# Nanobody variants against a Tir chaperone family protein

The target was a Tir chaperone family protein from Arsenophonus.

Target sequence: MHQLAIFHQKVSLLFNHIGLEPIEKTSKQEAFSLTIDNKFYFYLGLIDQFDWYIFTDLGHVNELTQKNITILSLLHFNNLTQLRWQPIAALNEEQHLILWVKLPLYEINTYEIIDTFELLLEKSEQCVAEK

Starting nanobody, numbered sequentially along the chain: QVQLVESGGGSAQPGGSLRLSCAVSGSIYTIVAMGWFRQAPGKQRELVARIFSGGNQINYADSVKGRFTISRDNGWNTVYLQSNSLKPEDSAVYYCNVEDPLLALFGTGGYWGQGTQVTVSS

Predicted starting complex, target first:
């Protein structure tokens, strides 16, 4: 049973895509963080032998609605699509907008991981963009 | 559970240096970021520096860029802040902070140390 090694391999593929060093072979970390332009902050973590996650916290919705994002517009991100692993917009208990996706550990290839991350980033950019 | 103990604070002359350390113990395999914040009397707590586990990316506050250096050990047991060219404006209580994804998910900012005083003579 080596789900940690598989998880590290999957995360290292994403790190390579965005120009970060791969995870050290001796690492025992079950979660990681990264930033894009010191503007977006992503968290990645192993859930169990089947799944892992990527999520980002976009901040308190009251601050986002001052930037012309409404709760109704956030629901549009959750419309049914043809994506295998669709990112989800949610509010946590502190009323922060969270965008997250759960991913399988084994039945996902490099292109699917990269495409999913890029969509999550694109949705994050749309949430904070001014009208 | 995670516990943090800061050390290395104290007094310095303008232009001097201090090295802050934060020892981290407990369940460290889900710690994804470490950093330093500071709070001067009457002011809000502000970010000084943060290091992310992905590629050891680093974010510094503009006020400390080029003067302060954040680093960590390979095991995520200790984070350091090398504080050079100290100014009276750097006087504050410095807090170590570490992030866990579940705490970040709930927006609580992670685990915090008790703080260590840095005082730079005016």
């Amino acid at each position: 049973m080596h789900q940690l090694a598989i998880f590290h391999q999957k995360v290292s593929l994403l790190f390579n895509h965005i120009g970060l060093e791969p995870i050290e072979k001796t690492s025992k970390q079950e979660a990681f963080s990264l930033t894009i332009d010191n503007k977006f902050y992503f968290y990645l973590g192993l859930i169990d032998q089947f799944d892992w996650y990527i999520f980002t916290d976009l901040g308190h919705v009251n601050e986002l609605t001052q930037k012309n994002i409404t709760i109704l517009s956030l629901l549009h991100f959750n419309n049914l699509t043809q994506l295998r692993w669709q990112p989800i917009a949610a509010l946590n208990e502190e009323q922060h907008l969270i965008l997250w996706v759960k991913l399988p550990l084994y039945e996902i290839n490099t292109y699917e991981i990269i495409d999913t991350f890029e969509l999550l980033l694109e949705k994050s950019e749309q949430c904070v963009a001014e009208k | 559970q995670v516990q943090l103990v800061e050390s290395g604070g104290g007094s310095a002359q303008p232009g001097g240096s201090l090295r802050l350390s934060c020892a981290v113990s407990g369940s460290i395999y889900t710690i994804v970021a470490m950093g330093w914040f500071r709070q001067a009397p009457g002011k809000q707590r502000e970010l000084v520096a943060r290091i992310f586990s992905g590629g050891n990316q680093i974010n510094y506050a503009d006020s400390v860029k080029g003067r302060f250096t954040i680093s960590r050990d390979n095991g995520w047991n200790t984070v350091y802040l090398q504080s050079n060219s100290l100014k009276p404006e750097d006087s504050a209580v410095y807090y170590c902070n570490v992030e866990d994804p579940l705490l970040a998910l709930f927006g609580t900012g992670g685990y915090w140390g008790q703080g260590t005083q840095v005082t730079v003579s005016s």

Every structure and binding outcome below was predicted by computation, and none was measured.

## The binder loops and the target's Gln29 to Thr35 stretch

The first variant, with leucine in place of Ile28 and alanine in place of Gly107, was computed to be unfavorable. In CDR1, the backbone of residue 28 had hydrogen-bonded to target Gln29, which the leucine only grazed. Ala107 in CDR3 gained packing against target Glu93 and Glu94, but a methyl group offers acidic residues little. The starting sequence remained the working design.

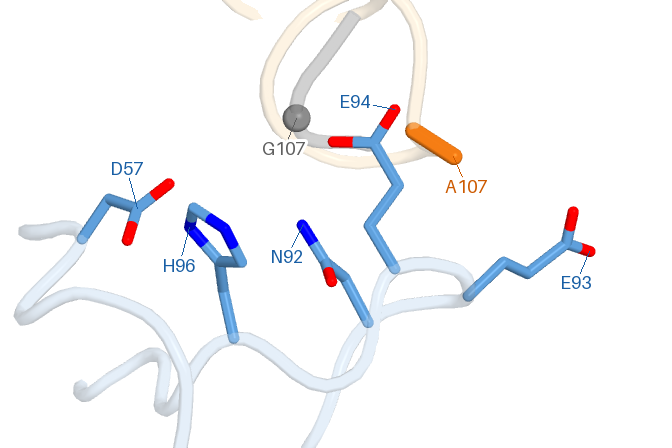
Alanine in place of Gly107 near target Asn92, Glu93 and Glu94, with the old side chain gray, the new one orange and target residues blue. Here and below, any dashes link polar atoms that lie close in one sampled model; the text goes by what most predictions agree on, which may be fewer bonds.

Phenylalanine in place of Tyr29, leucine in place of Val32, glutamine in place of Gly54 and threonine in place of Ile58 were together computed to be strongly unfavorable. No reliable pose emerged. Val32 had packed against target Ala31, Phe32, Ser33 and Tyr43, and both it and Gly54 had bonded to target Ser33 through their backbones. Larger side chains may have crowded this close approach.

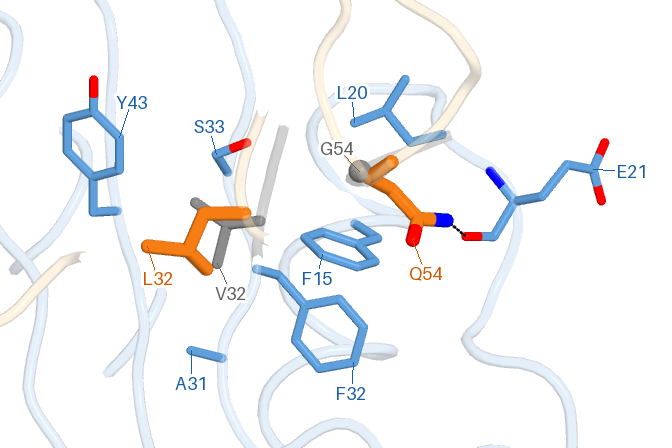
Leucine in place of Val32 and glutamine in place of Gly54, with target Ala31, Phe32, Ser33 and Tyr43.

Next came valine in place of Thr30, arginine in place of Phe52 and alanine in place of Gly54, a set computed to be highly unfavorable. The nanobody bound in a different pose. Phe52 of CDR2 had rested on target Ser33, Thr35 and Tyr41, whereas the arginine formed a salt bridge with target Asp57. Ala54 met target Tyr41 instead of pairing with the Ser33 backbone, and Val30 packed on target Ala31, Phe32 and Tyr43. The new contacts apparently could not replace the original strand pairing.

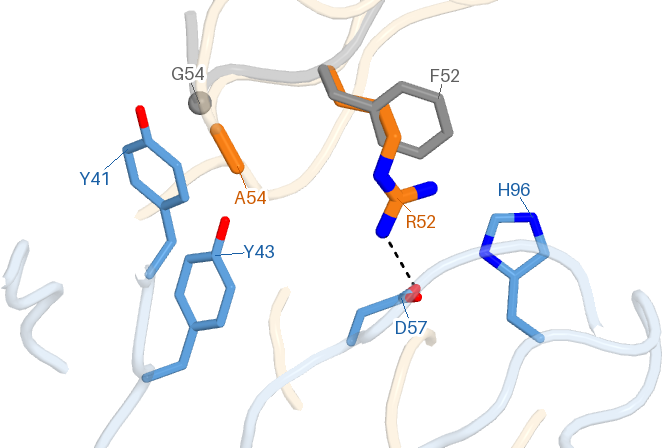
Arginine in place of Phe52 and alanine in place of Gly54 near target Tyr41, Tyr43 and Asp57, with the old binder laid onto the new pose.

A variant carrying glycine in place of Ile31, asparagine in place of Gly54, leucine in place of Pro101 and tyrosine in place of Gly107 was computed to be very unfavorable. Gly31 kept the backbone bond to target Gln29, Leu101 added packing on target Tyr43, and Tyr107 only brushed target Glu94. Asn54 reached target Phe15 and Leu20, but its side chain now made the bond to target Ser33, replacing the backbone pairing. Hydrogen bonds from binder Ile28 to target Gln29 and from binder Glu99 to target Tyr43 also disappeared, perhaps outweighing the added packing.

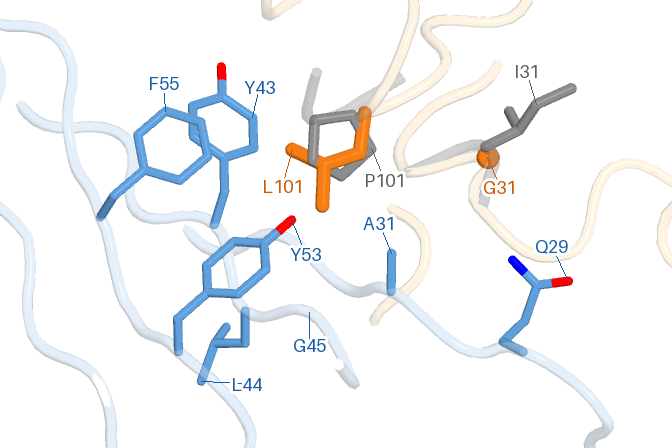
Leucine in place of Pro101 and glycine in place of Ile31, with target Gln29, Ala31, Tyr43, Tyr53 and Phe55.

With asparagine in place of Gly55 and histidine in place of Gln57, the change was computed to be markedly unfavorable. Asn55 took over Gln57's packing on target Leu20 and its bond to the target Thr35 backbone, while His57 bonded to target Asn38. Binder Phe52 and Ser53 lost packing on target Thr35 and Phe32, respectively, suggesting that CDR2 had become less well seated.

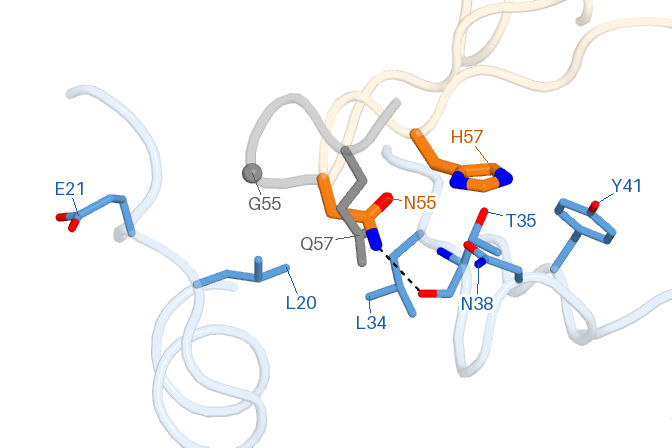
Histidine in place of Gln57 and asparagine in place of Gly55, with target Leu20, Leu34, Thr35 and Asn38.

## CDR3 at target Phe55, and the CDR2 contacts

Threonine in place of Ile28 and threonine in place of Ala104 were computed to be favorable as a pair. Residue 28 kept its backbone bond to target Gln29. Where Ala104 had hardly reached the target, the threonine packed on its Phe55 and Asp57 and made a backbone bond to its Asn92. Binder Phe106 also gained backbone pairing with target Glu93. Threonine's methyl and hydroxyl groups plausibly suited a site that was part aromatic and part acidic. This variant became the working design.

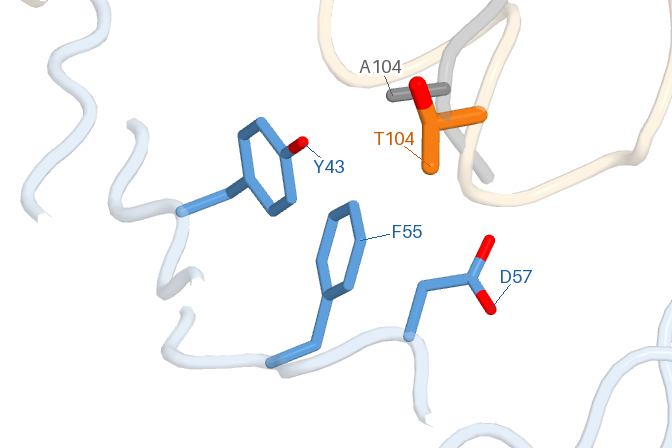
Threonine in place of Ala104, with target Tyr43, Phe55 and Asp57.

The combination of phenylalanine in place of Ile31 and tyrosine in place of Leu105 was computed to be unfavorable. Residue 31 still bonded to target Gln29 through its backbone. Tyr105 extended the leucine's packing from target Phe55 to Ile98 and gained a backbone bond to target Asn92. However, binder Ser53 lost a bond to target Ser33, and binder Trp76 and Pro101 lost packing, so either ring may have disturbed the wider fit.

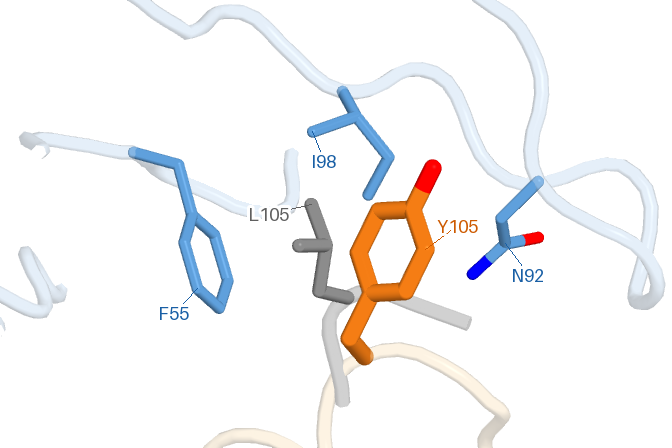
Tyrosine in place of Leu105, with target Phe55, Asn92 and Ile98.

Another variant put serine in place of Phe52 and valine in place of Thr108, and was computed to be unfavorable. Serine was too small to cover target Ser33, Thr35 and Tyr41 as the ring had, although binder Arg50 now packed on that tyrosine. Val108 gave up a faint contact with target Glu94, and binder Phe106 lost its pairing with target Glu93. The missing ring was a likely contributor.

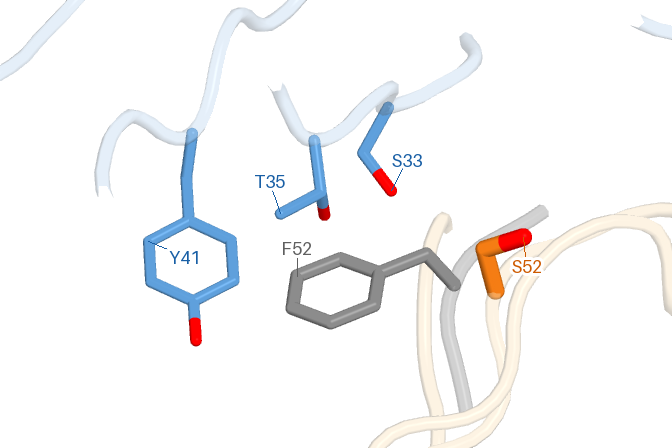
Serine in place of Phe52, with target Ser33, Thr35 and Tyr41.

Leucine in place of Arg50, leucine in place of Ser53, glutamate in place of Gln57 and threonine in place of Phe106 made a set computed to be strongly unfavorable. Ser53 and Gln57 had donated hydrogen bonds to the target backbone at Ser33 and Thr35. Neither leucine nor charged glutamate has a side-chain donor, which probably explains why both bonds vanished, along with most nearby packing. Leu50 had no lasting contact, while Thr106 preserved the backbone pairing with target Glu93.

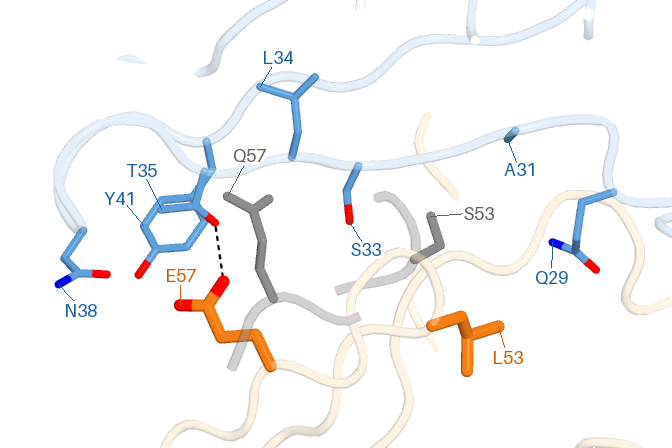
Glutamate in place of Gln57 and leucine in place of Ser53, with target Gln29, Ser33, Thr35 and Asn38.

## CDR1 at target Gln29 and Glu30, and the other loops

A variant with isoleucine in place of Thr28, serine in place of Tyr29, leucine in place of Phe52 and threonine in place of Ile58 was computed to be about neutral. Ser29 lost the tyrosine's packing on target Lys28, but the backbone bonds from residues 28 and 29 survived. Leu52 covered the phenylalanine's patch plus target Leu34, and residue 58 stayed peripheral. New bonds from binder Arg50 and Asn59 to target Tyr43 and Tyr41 may have offset the loss of binder Phe106's pairing. The working design was unchanged.

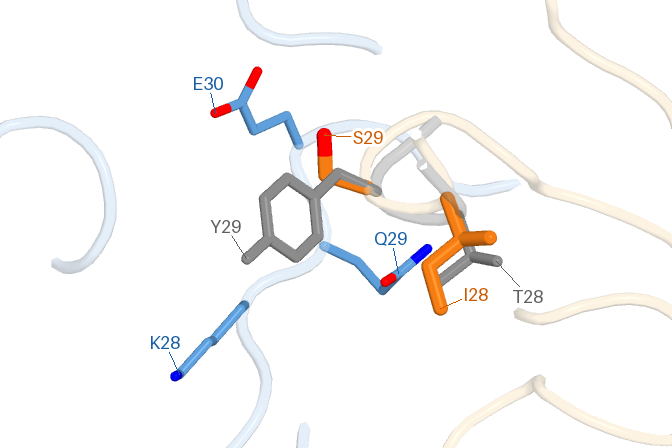
Serine in place of Tyr29 and isoleucine in place of Thr28, with target Lys28, Gln29 and Glu30.

Isoleucine in place of Thr28, isoleucine in place of Val32 and alanine in place of Thr104 were jointly computed to be very unfavorable. Ile28 lost the bond to target Gln29, and Ala104 lost its hold on target Phe55 and Asp57. Ile32 kept valine's contacts, yet binder Ser53 and Glu99 lost bonds to target Ser33 and Tyr43. Since the preceding variant had tolerated Ile28, the extra bulk at 32 or the smaller residue at 104 seemed the likelier cause.

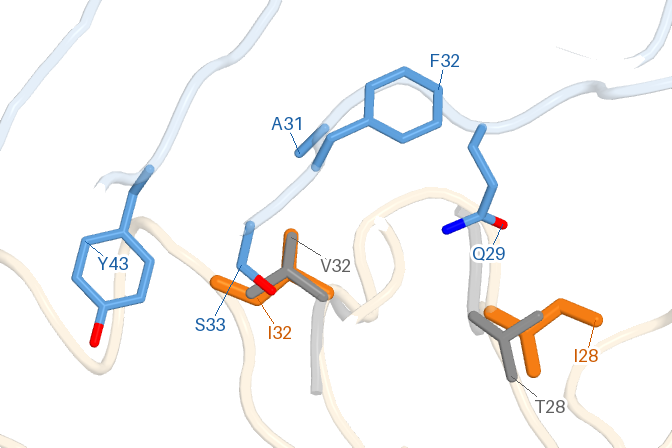
Isoleucine in place of Val32 and of Thr28, with target Gln29, Ala31, Phe32, Ser33 and Tyr43.

Serine in place of Tyr29 and leucine in place of Phe52, now on their own, were computed to make little difference and were not kept. Ser29 retained the backbone bonds to target Gln29 and Glu30, and Leu52 packed on target Leu34, Thr35 and Tyr41. Neither position appeared to need an aromatic ring.

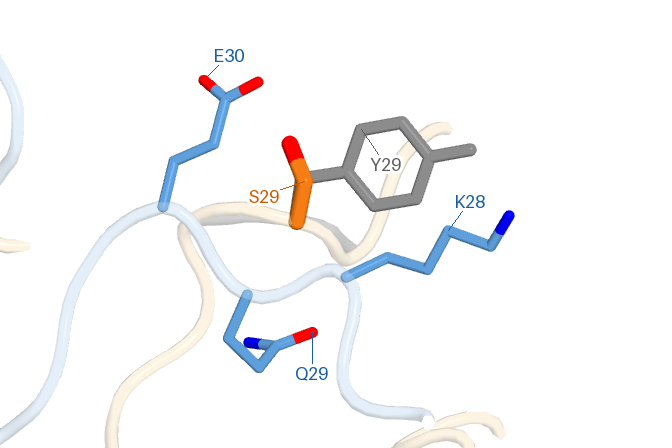
Serine in place of Tyr29, with target Lys28, Gln29 and Glu30.

When serine in place of Tyr29 was joined by alanine in place of Pro101 and arginine in place of Leu103, the result was computed to be favorable. Ser29 again kept its backbone bonds. Ala101 only skimmed target Ala31, Tyr53 and Phe55, on which proline had packed, and residue 103 had no steady contact before or after. These contacts did not explain the gain. All three edits entered the working design.

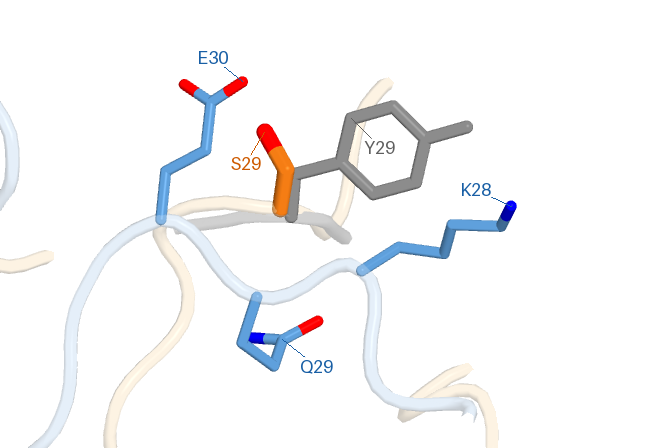
Serine in place of Tyr29 beside target Lys28, Gln29 and Glu30.

The pairing of tyrosine in place of Thr30 with glutamate in place of Ser53 was computed to be unfavorable. Tyr30 turned a marginal contact into packing and a hydrogen bond with target Glu30. Glu53 bonded to target Ser33 through its backbone but could not supply serine's hydroxyl bond. Binder Ser29, Phe52 and Trp76 all lost packing, suggesting that the larger residues displaced their neighbors.

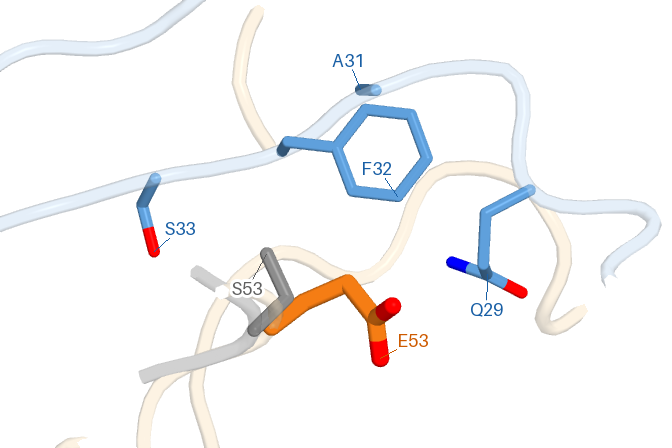
Glutamate in place of Ser53, with target Gln29, Ala31, Phe32 and Ser33.

Asparagine in place of Thr30, phenylalanine in place of Leu105, serine in place of Thr108 and proline in place of Gly110 were computed to be favorable together. Asn30 firmed up a light contact with target Ala31. Phe105 spread from target Phe55 onto Ile98 and Trp100, a hydrophobic patch suited to a nonpolar ring. Ser108 just reached target Glu94, and residue 110 stayed out of contact. The ring offered the clearest explanation, though its effect was not isolated. All four edits were kept.

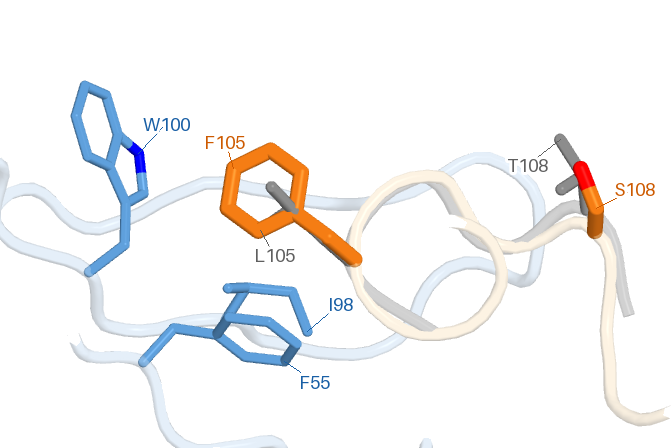
Phenylalanine in place of Leu105 and serine in place of Thr108, with target Phe55, Ile98 and Trp100.

## The whole interface

That last working design was the best overall. It was computed to be far more favorable than the start, with a confidently predicted interface.

Final sequence: QVQLVESGGGSAQPGGSLRLSCAVSGSTSNIVAMGWFRQAPGKQRELVARIFSGGNQINYADSVKGRFTISRDNGWNTVYLQSNSLKPEDSAVYYCNVEDALRTFFGSGPYWGQGTQVTVSS

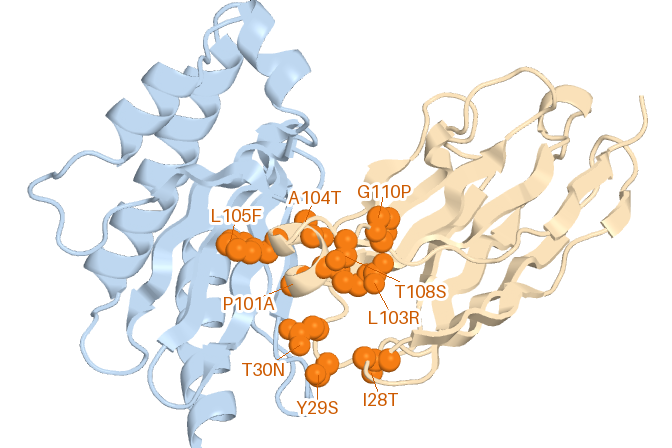
The final complex, with the target pale blue, the binder pale orange and side chains that differ from the start as orange spheres.

The predictions favored a binder whose backbone lay close along target Gln29 to Thr35. Binder positions 28 and 29 bonded through the main chain and accepted different side chains. The preferred residues further along were a compact valine at 32, a hydrophobic phenylalanine or leucine at 52, glycine at 54, and the hydrogen-bond donors Ser53 and Gln57. In CDR3, the predictions favored keeping Glu99 bonded to target Tyr43, with threonine at 104 beside target Phe55 and Asp57, and phenylalanine at 105 over target Phe55, Ile98 and Trp100.

The predictions argued against extra bulk at binder positions 32, 53 and 54, small polar or charged residues at 52, and replacing the donors at 53 and 57 with glutamate. Each of these edits came with others, so its individual cost remained an inference.